The target is an antitoxin Xre/MbcA/ParS-like toxin-binding domain-containing protein from Marinobacter.

Target sequence: MSGQTRSLEEEQAAARKAVIEAFDGDAELAESWLNQPIKAIGNEKPIDLMNSLERIRILRGLIKKLEQRL

Starting antibody Fv, with heavy (HC) and light (LC) chains each numbered sequentially: VH: QVQLVQSGGEVKKPGASVKVSCKASGYRSTIPVISWVRQAPGQGLEWMGWIYSDDGETNYEQKFQGRVTMTTDTSTGTAYMELRSLTSDDTAVYYCARLLDKDWFPPAYQLMNVWGQGTTVTVSS VL: DIQLTQSPDSLAVSLGERATINCKSSQSLYNSDTKYNLLAWYQQKPGQPPKLLIYWADKLRSGVPDRFSGSGSGTDFTLTISSLQAEDVAVYYCQQTLVEPTTFGGGTKVDIK

The two are predicted to dock like this:
Amino acid sequence: MSGQTRSLEEEQAAARKAVIEAFDGDAELAESWLNQPIKAIGNEKPIDLMNSLERIRILRGLIKKLEQRL
Amino acid sequence: QVQLVQSGGEVKKPGASVKVSCKASGYRSTIPVISWVRQAPGQGLEWMGWIYSDDGETNYEQKFQGRVTMTTDTSTGTAYMELRSLTSDDTAVYYCARLLDKDWFPPAYQLMNVWGQGTTVTVSS
Amino acid sequence: DIQLTQSPDSLAVSLGERATINCKSSQSLYNSDTKYNLLAWYQQKPGQPPKLLIYWADKLRSGVPDRFSGSGSGTDFTLTISSLQAEDVAVYYCQQTLVEPTTFGGGTKVDIK
Repeated sequence: MSGQTRSLEEEQAAARKAVIEAFDGDAELAESWLNQPIKAIGNEKPIDLMNSLERIRILRGLIKKLEQRL
Repeated sequence: QVQLVQSGGEVKKPGASVKVSCKASGYRSTIPVISWVRQAPGQGLEWMGWIYSDDGETNYEQKFQGRVTMTTDTSTGTAYMELRSLTSDDTAVYYCARLLDKDWFPPAYQLMNVWGQGTTVTVSS
Repeated sequence: DIQLTQSPDSLAVSLGERATINCKSSQSLYNSDTKYNLLAWYQQKPGQPPKLLIYWADKLRSGVPDRFSGSGSGTDFTLTISSLQAEDVAVYYCQQTLVEPTTFGGGTKVDIK
């Protein structure tokens, strides 16, 4: 795995882990949240933020806000 | 992991009020959304209402409107449910349960994945 | 309001045999925005609060044994325990989460035969 590929893949995996942890380890809730339009963020799907390192940083910020609402 | 710890059981006379507390532990001190559900002896589950801690918004089941007040104290991370004008029909175990915020996860809205241990309220003359 | 009717009210099942519990809703629980049927199942043992087992009709909550499964759509839903264990003796409740107010079924008591 190249450094660029590892870095994006690693950040995507870290973001998924963070969502799972936000839902107390419930991977099904985490995956559903990632794949559904969420009203609190303008009806966008959180998964769509995983397409670049810059947008994953935005997603990580949203995950921290999610933790405050759970 | 979140735990909800409720106040102890109470014995009340008809006409009195009861106020049950529900405190989150093992989590931030703020309880985002708390639902209250009761269960009379040998009976099923009855939803009473919910409260959002951040703005105090409530939604009470029609049966309890006018008799119930739900509040939160964000400085202590505690939610409260007060039921007034008690009758023997209010004898039940009262549970608090954490809800997910519907604006942050509408499909999980009203799922109750964390429950308090329950508070027995007995109303007898 | 959406009414949920559970059947049977009680059943006795031999250890290791299958237990089947039904929940019928007065209205469809299908949510077209999310594509989920918004029906949950809870287990309640004596002296304990309810425990969420299954959500969205067929999604097993993390940590729940895989002998539990949910199925159904629209108005008709089923909870199945494929091989009943002693620790599964409890009352089971369905809950609809589609509309406010959320409502519960009347419960089904499961005992060992």

All structures here are predicted, and every binding outcome is computed from them rather than measured.

Round 1 puts isoleucine in place of HC Phe105 and arginine in place of LC Lys59, and the binder is predicted to bind more loosely. In the starting design, Phe105 of CDR-H3 rests against target Phe23, Leu29, Ser32 and Trp33, while Lys59 of CDR-L2 only grazes target Glu28. The variant has no reliable pose. Isoleucine may cover this largely hydrophobic patch less well than a flat ring does.

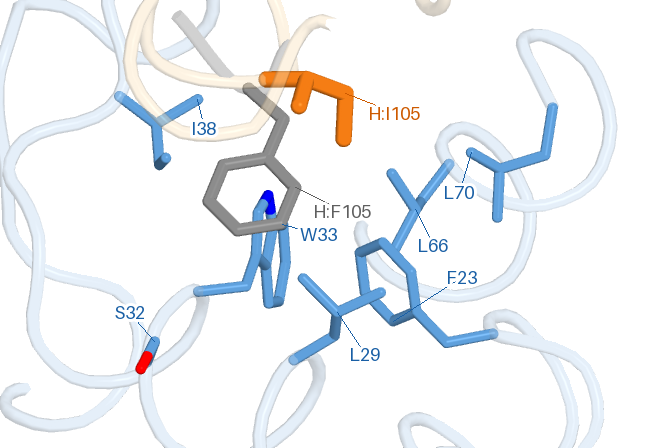
Isoleucine in place of HC Phe105 near target Phe23, Leu29, Ser32 and Trp33, with the old side chain gray, the new one orange and target residues blue. Here and below, any dashes link polar atoms that lie close in one sampled model; only those that persist from model to model count as bonds in the text.

In round 2, the predicted effect of tryptophan in place of HC Asp101 and phenylalanine in place of LC Tyr36 is negative. Asp101 of CDR-H3 forms a salt bridge with target Arg69, and Tyr36 of CDR-L1 hydrogen-bonds to target Ser32. Neither replacement can keep its predecessor's bond, but without a trustworthy pose we cannot tell which change matters.

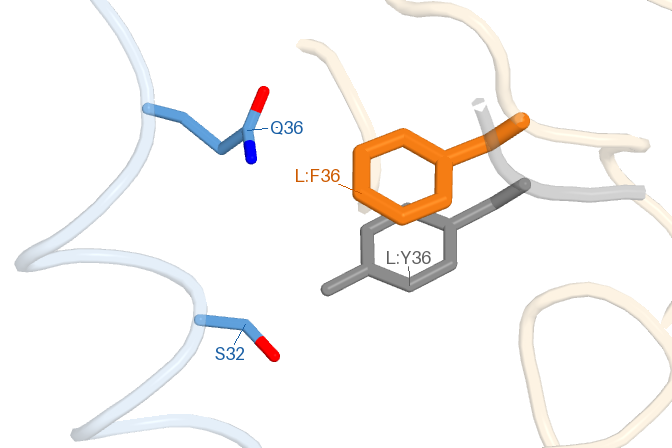
Phenylalanine in place of LC Tyr36, with target Ser32 and Gln36.

Carrying tyrosine in place of both HC Asp101 and HC Pro106, the round 3 binder is expected to attach less firmly. The charge facing target Arg69 is again removed. Pro106 hardly reaches target Ile38, but proline restricts the backbone and may help shape CDR-H3. The complex cannot be modelled with confidence.

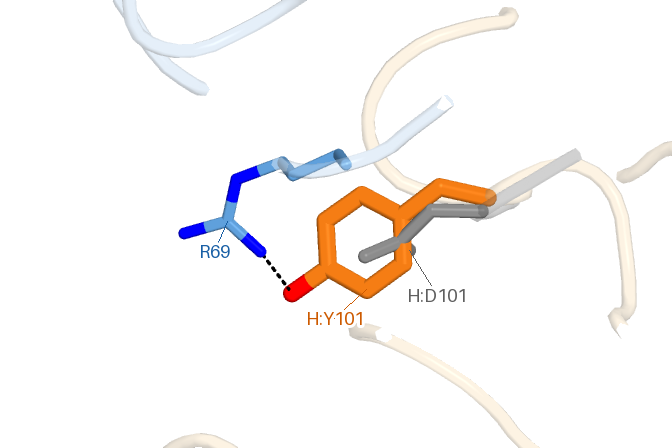
Tyrosine in place of HC Asp101, with target Arg69.

Round 4 puts phenylalanine in place of HC Arg98 and lysine in place of LC Tyr36, and predicted binding is tighter. Arg98, at the base of CDR-H3, gives up a salt bridge with target Asp24 and packing on target Leu70, and the new ring merely brushes target Arg69. Lys36 trades the hydrogen bond to target Ser32 for a salt bridge with target Glu28, a plausible benefit of facing an acidic helix with a positive charge.

Other contacts rearrange too. HC Phe105 now reaches target Leu66, Arg69 and Leu70, while Arg69 loses its packing with HC Pro32 and Asp101 and its salt bridge with HC Asp54. Both mutations enter the running best, though neither can be credited alone.

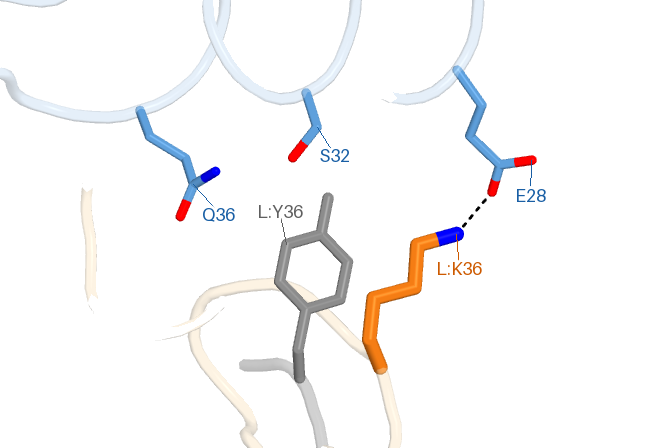
Lysine in place of LC Tyr36, with target Glu28, Ser32 and Gln36.

In round 5, the predicted effect of tyrosine in place of HC Phe105 and glutamate in place of HC Pro106 is strongly negative. In the running best, Phe105 sits among target Phe23, Trp33, Leu66, Arg69 and Leu70, and Pro106 lies against target Gln36 and Ile38. No dependable pose emerges. A hydroxyl and a charge may be costly to bury on these mostly nonpolar surfaces.

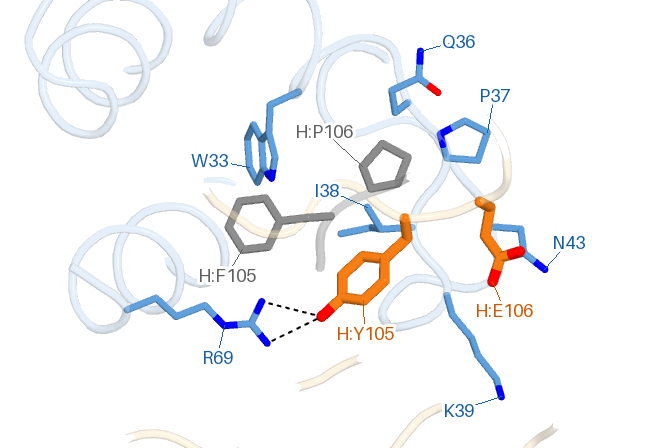
Tyrosine in place of HC Phe105 and glutamate in place of HC Pro106, with target Trp33, Gln36, Ile38 and Arg69.

Carrying phenylalanine in place of HC Trp104 and arginine in place of HC Tyr109, the round 6 binder is expected to attach far less firmly. Trp104 packs against target Ala40, Leu62, Lys65, Leu66 and Arg69 and hydrogen-bonds to target Trp33 through backbone. Tyr109, also in CDR-H3, covers target Phe23, Leu29 and Trp33, with hydrogen bonds to Ser32 and the backbone of Leu29 and Trp33. The variant's placement is uncertain, but a smaller ring and a charged side chain probably fill these sites poorly.

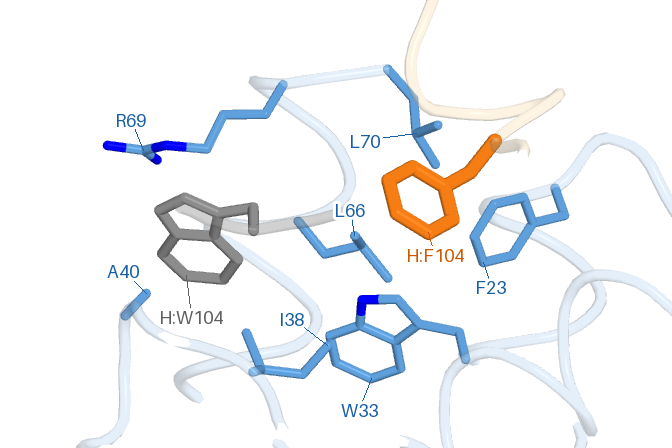
Phenylalanine in place of HC Trp104, laid onto the earlier pose, with target Trp33, Ala40, Leu66 and Arg69.

With tryptophan in place of HC Phe98 and leucine in place of HC Phe105, round 7 is predicted to bind much more loosely. Phe98 has little target contact to lose, whereas Phe105 spans the surface from target Phe23 to Leu70. No convincing pose results. As with isoleucine, hydrophobicity alone may not substitute for the ring's shape, although the bulkier residue at 98 could also be responsible.

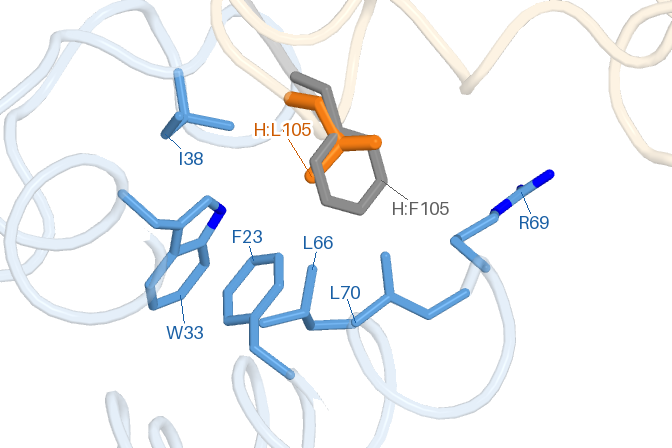
Leucine in place of HC Phe105, with target Phe23, Trp33, Leu66 and Leu70.

In round 8, the computed effect of tyrosine in place of HC Phe98 and glutamine in place of HC Tyr109 is strongly negative, and the pose is unresolved. The first mutation adds a hydroxyl to a ring that scarcely meets target Arg69. Glutamine can still form hydrogen bonds but offers no ring to target Phe23, Leu29 and Trp33, which suggests that polar bonding is not enough here.

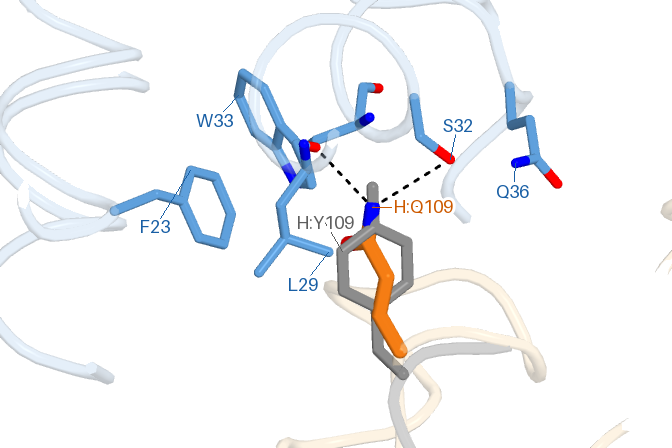
Glutamine in place of HC Tyr109, with target Phe23, Leu29, Ser32 and Trp33.

Carrying phenylalanine in place of HC Pro106 and alanine in place of HC Tyr109, the round 9 binder is expected to attach far less firmly. A bulky ring replaces the compact proline beside target Gln36 and Ile38, and only a methyl group remains to cover target Phe23, Leu29 and Trp33. Crowding and an unfilled space are both possible, but there is no reliable pose in which to check.

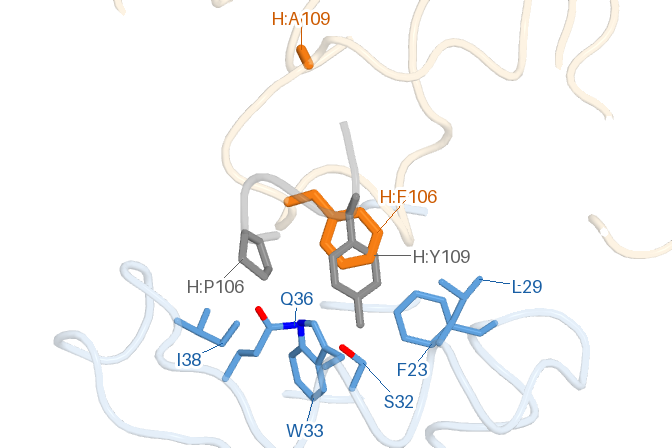
Alanine in place of HC Tyr109 and phenylalanine in place of HC Pro106, laid onto the earlier pose, with target Phe23, Leu29, Trp33, Gln36 and Ile38.

Round 10 puts glutamate in place of both HC Leu100 and HC Asp103 in CDR-H3, and predicted binding is much looser. Leu100 packs against target Leu70. Asp103 forms a salt bridge with target Lys39 and backbone-to-backbone hydrogen bonds with Lys39 and Ala40. The variant cannot be placed confidently. A charge probably suits Leu70 poorly, and a longer acid at 103 might disturb the close fit against the target's loop.

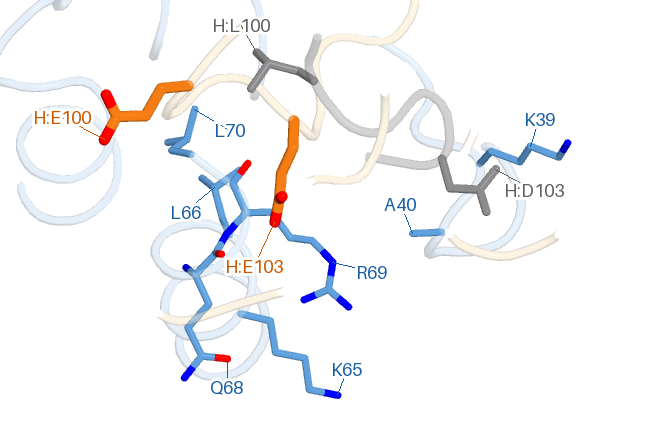
Glutamate in place of HC Asp103 and HC Leu100, laid onto the earlier pose, with target Lys39, Ala40 and Leu70.

In round 11, the predicted effect of threonine in place of HC Tyr27 and isoleucine in place of HC Leu100 is strongly negative, again with no credible pose. Tyr27 of CDR-H1 hydrogen-bonds to the backbone of target Glu67, which threonine may be too short to reach. Isoleucine stays hydrophobic but branches closer to the backbone, so it may meet target Leu70 differently.

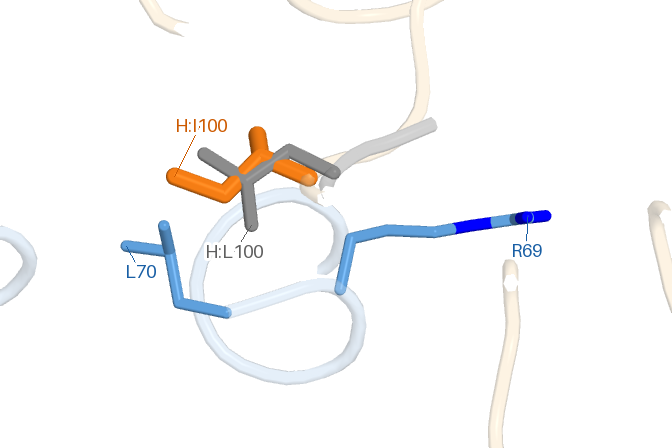
Isoleucine in place of HC Leu100, with target Arg69 and Leu70.

Carrying arginine in place of HC Phe98 and phenylalanine in place of HC Tyr109, the round 12 binder is expected to attach more firmly. The restored Arg98 packs against target Leu70, where Phe98 only skimmed target Arg69. Phe109 loses tyrosine's hydrogen bonds yet lies against target Phe23, Leu29, Ser32 and Trp33. Set beside the arginine, glutamine and alanine variants, this suggests that the ring matters at 109 and the hydroxyl is dispensable. The pair joins the running best, with their separate contributions unknown.

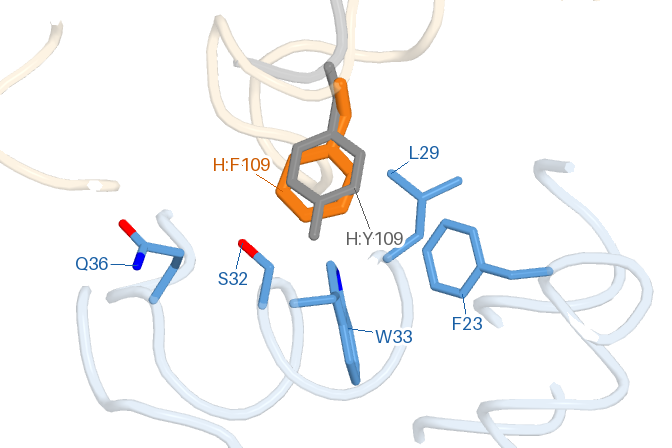
Phenylalanine in place of HC Tyr109, with target Phe23, Leu29, Ser32 and Trp33.

With alanine in place of HC Pro32 and serine in place of LC Thr34, round 13 is predicted to bind more tightly. Neither proline nor alanine at this CDR-H1 position holds a lasting target contact, and Ser34 of CDR-L1 packs against target Gln36 just as threonine does. These local contacts do not explain the gain. Elsewhere, LC Lys59 gains a salt bridge with target Asp26 and packing on target Leu29, while LC Tyr55 loses its hydrogen bond to Asp26. Both mutations are carried into the running best.

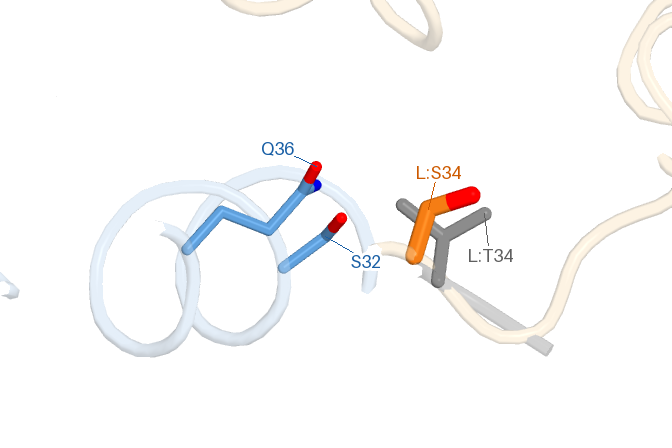
Serine in place of LC Thr34, with target Ser32 and Gln36.

In round 14, the computed effect of tyrosine in place of HC Asp101 and asparagine in place of LC Asp33 is strongly negative. Tyr101 packs against target Arg69, which aspartate by now hardly touches, and position 33 loses its faint contact with target Gln36. The pose shifts. HC Arg98, Trp104 and Phe105 pick up packing on target Leu70, Trp33 and Leu29, respectively. However, Phe105 leaves target Leu66, and HC Asp103 loses its backbone hydrogen bonds to target Lys39 and Ala40. The added packing apparently does not make up for the lost anchoring.

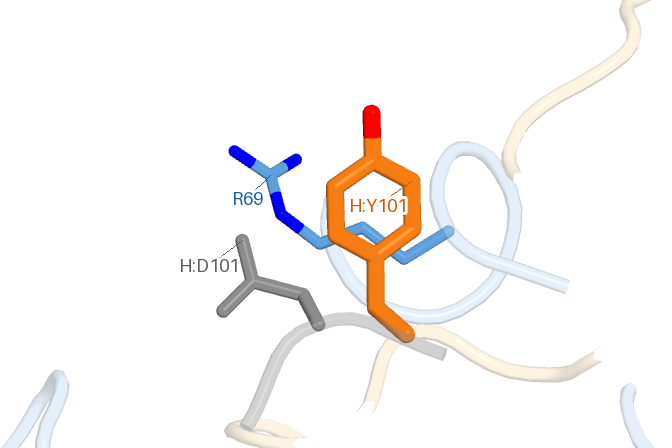
Tyrosine in place of HC Asp101, with target Arg69.

Carrying tyrosine in place of HC Pro106 and arginine in place of LC Lys36, the round 15 binder is expected to attach far less firmly. Neither new residue keeps a stable target contact, so the packing on target Gln36 and Ile38 and Lys36's salt bridge with target Glu28 disappear. In the shifted pose, HC Ala32 and Arg98 meet target Arg69 and Leu70, but HC Trp104 leaves target Leu62 and HC Phe109 leaves target Phe23 and Leu29. Keeping a charge does not guarantee keeping a salt bridge.

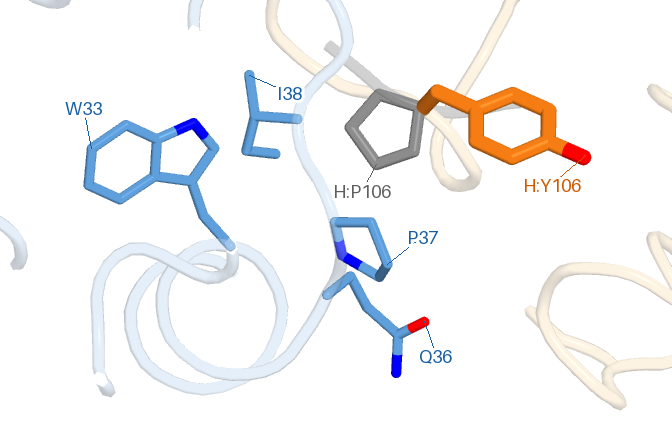
Tyrosine in place of HC Pro106, with target Trp33, Gln36, Pro37 and Ile38.

The overall best is the round 13 design, which has a confidently modelled interface and is predicted to bind far better than the start. It carries HC Ala32, HC Phe109, LC Ser34 and LC Lys36, with HC Arg98 restored.

Final sequence: VH: QVQLVQSGGEVKKPGASVKVSCKASGYRSTIAVISWVRQAPGQGLEWMGWIYSDDGETNYEQKFQGRVTMTTDTSTGTAYMELRSLTSDDTAVYYCARLLDKDWFPPAFQLMNVWGQGTTVTVSS VL: DIQLTQSPDSLAVSLGERATINCKSSQSLYNSDSKKNLLAWYQQKPGQPPKLLIYWADKLRSGVPDRFSGSGSGTDFTLTISSLQAEDVAVYYCQQTLVEPTTFGGGTKVDIK

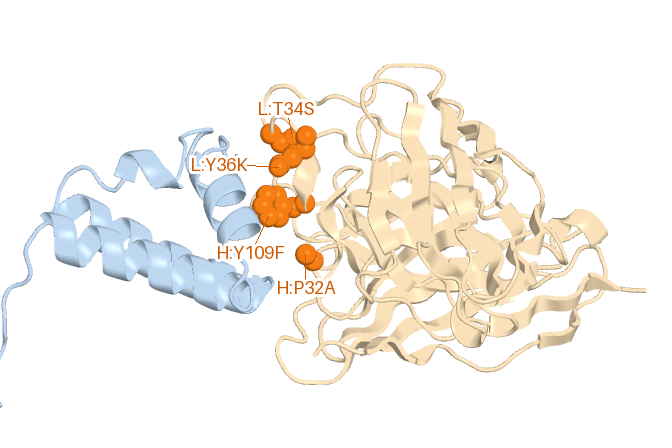
The whole final complex, with the target pale blue, the binder pale orange and side chains that differ from the start as orange spheres.

For this target, the predictions favor an aromatic CDR-H3 over the hydrophobic helical surface. HC Trp104 meets target Ala40, Leu62, Lys65 and Arg69, HC Phe105 meets target Phe23, Trp33, Leu66 and Leu70, and HC Phe109 covers target Phe23, Leu29 and Trp33. Around these, they favor leucine at HC 100 against target Leu70, proline at HC 106 against target Gln36 and Ile38, and aspartate at HC 103 with its backbone paired to target Lys39 and Ala40. HC Arg98 adds a hydrogen bond to the backbone of target Arg69.

On the light chain, the predictions favor lysines at 36 and 59 facing target Glu28, with Lys59 also reaching target Asp26. LC Tyr55 and Trp56 supply rings against target Leu29, and the small Ser34 sits beside target Gln36.

They disfavor designs that shrink Trp104, replace Phe105, remove the ring at HC 109, put large aromatics at HC 101 or 106, or bring acids to the nonpolar contacts at HC 100 and 106. Since every mutation is tested with a partner, these preferences remain inferences, best supported where different pairings agree.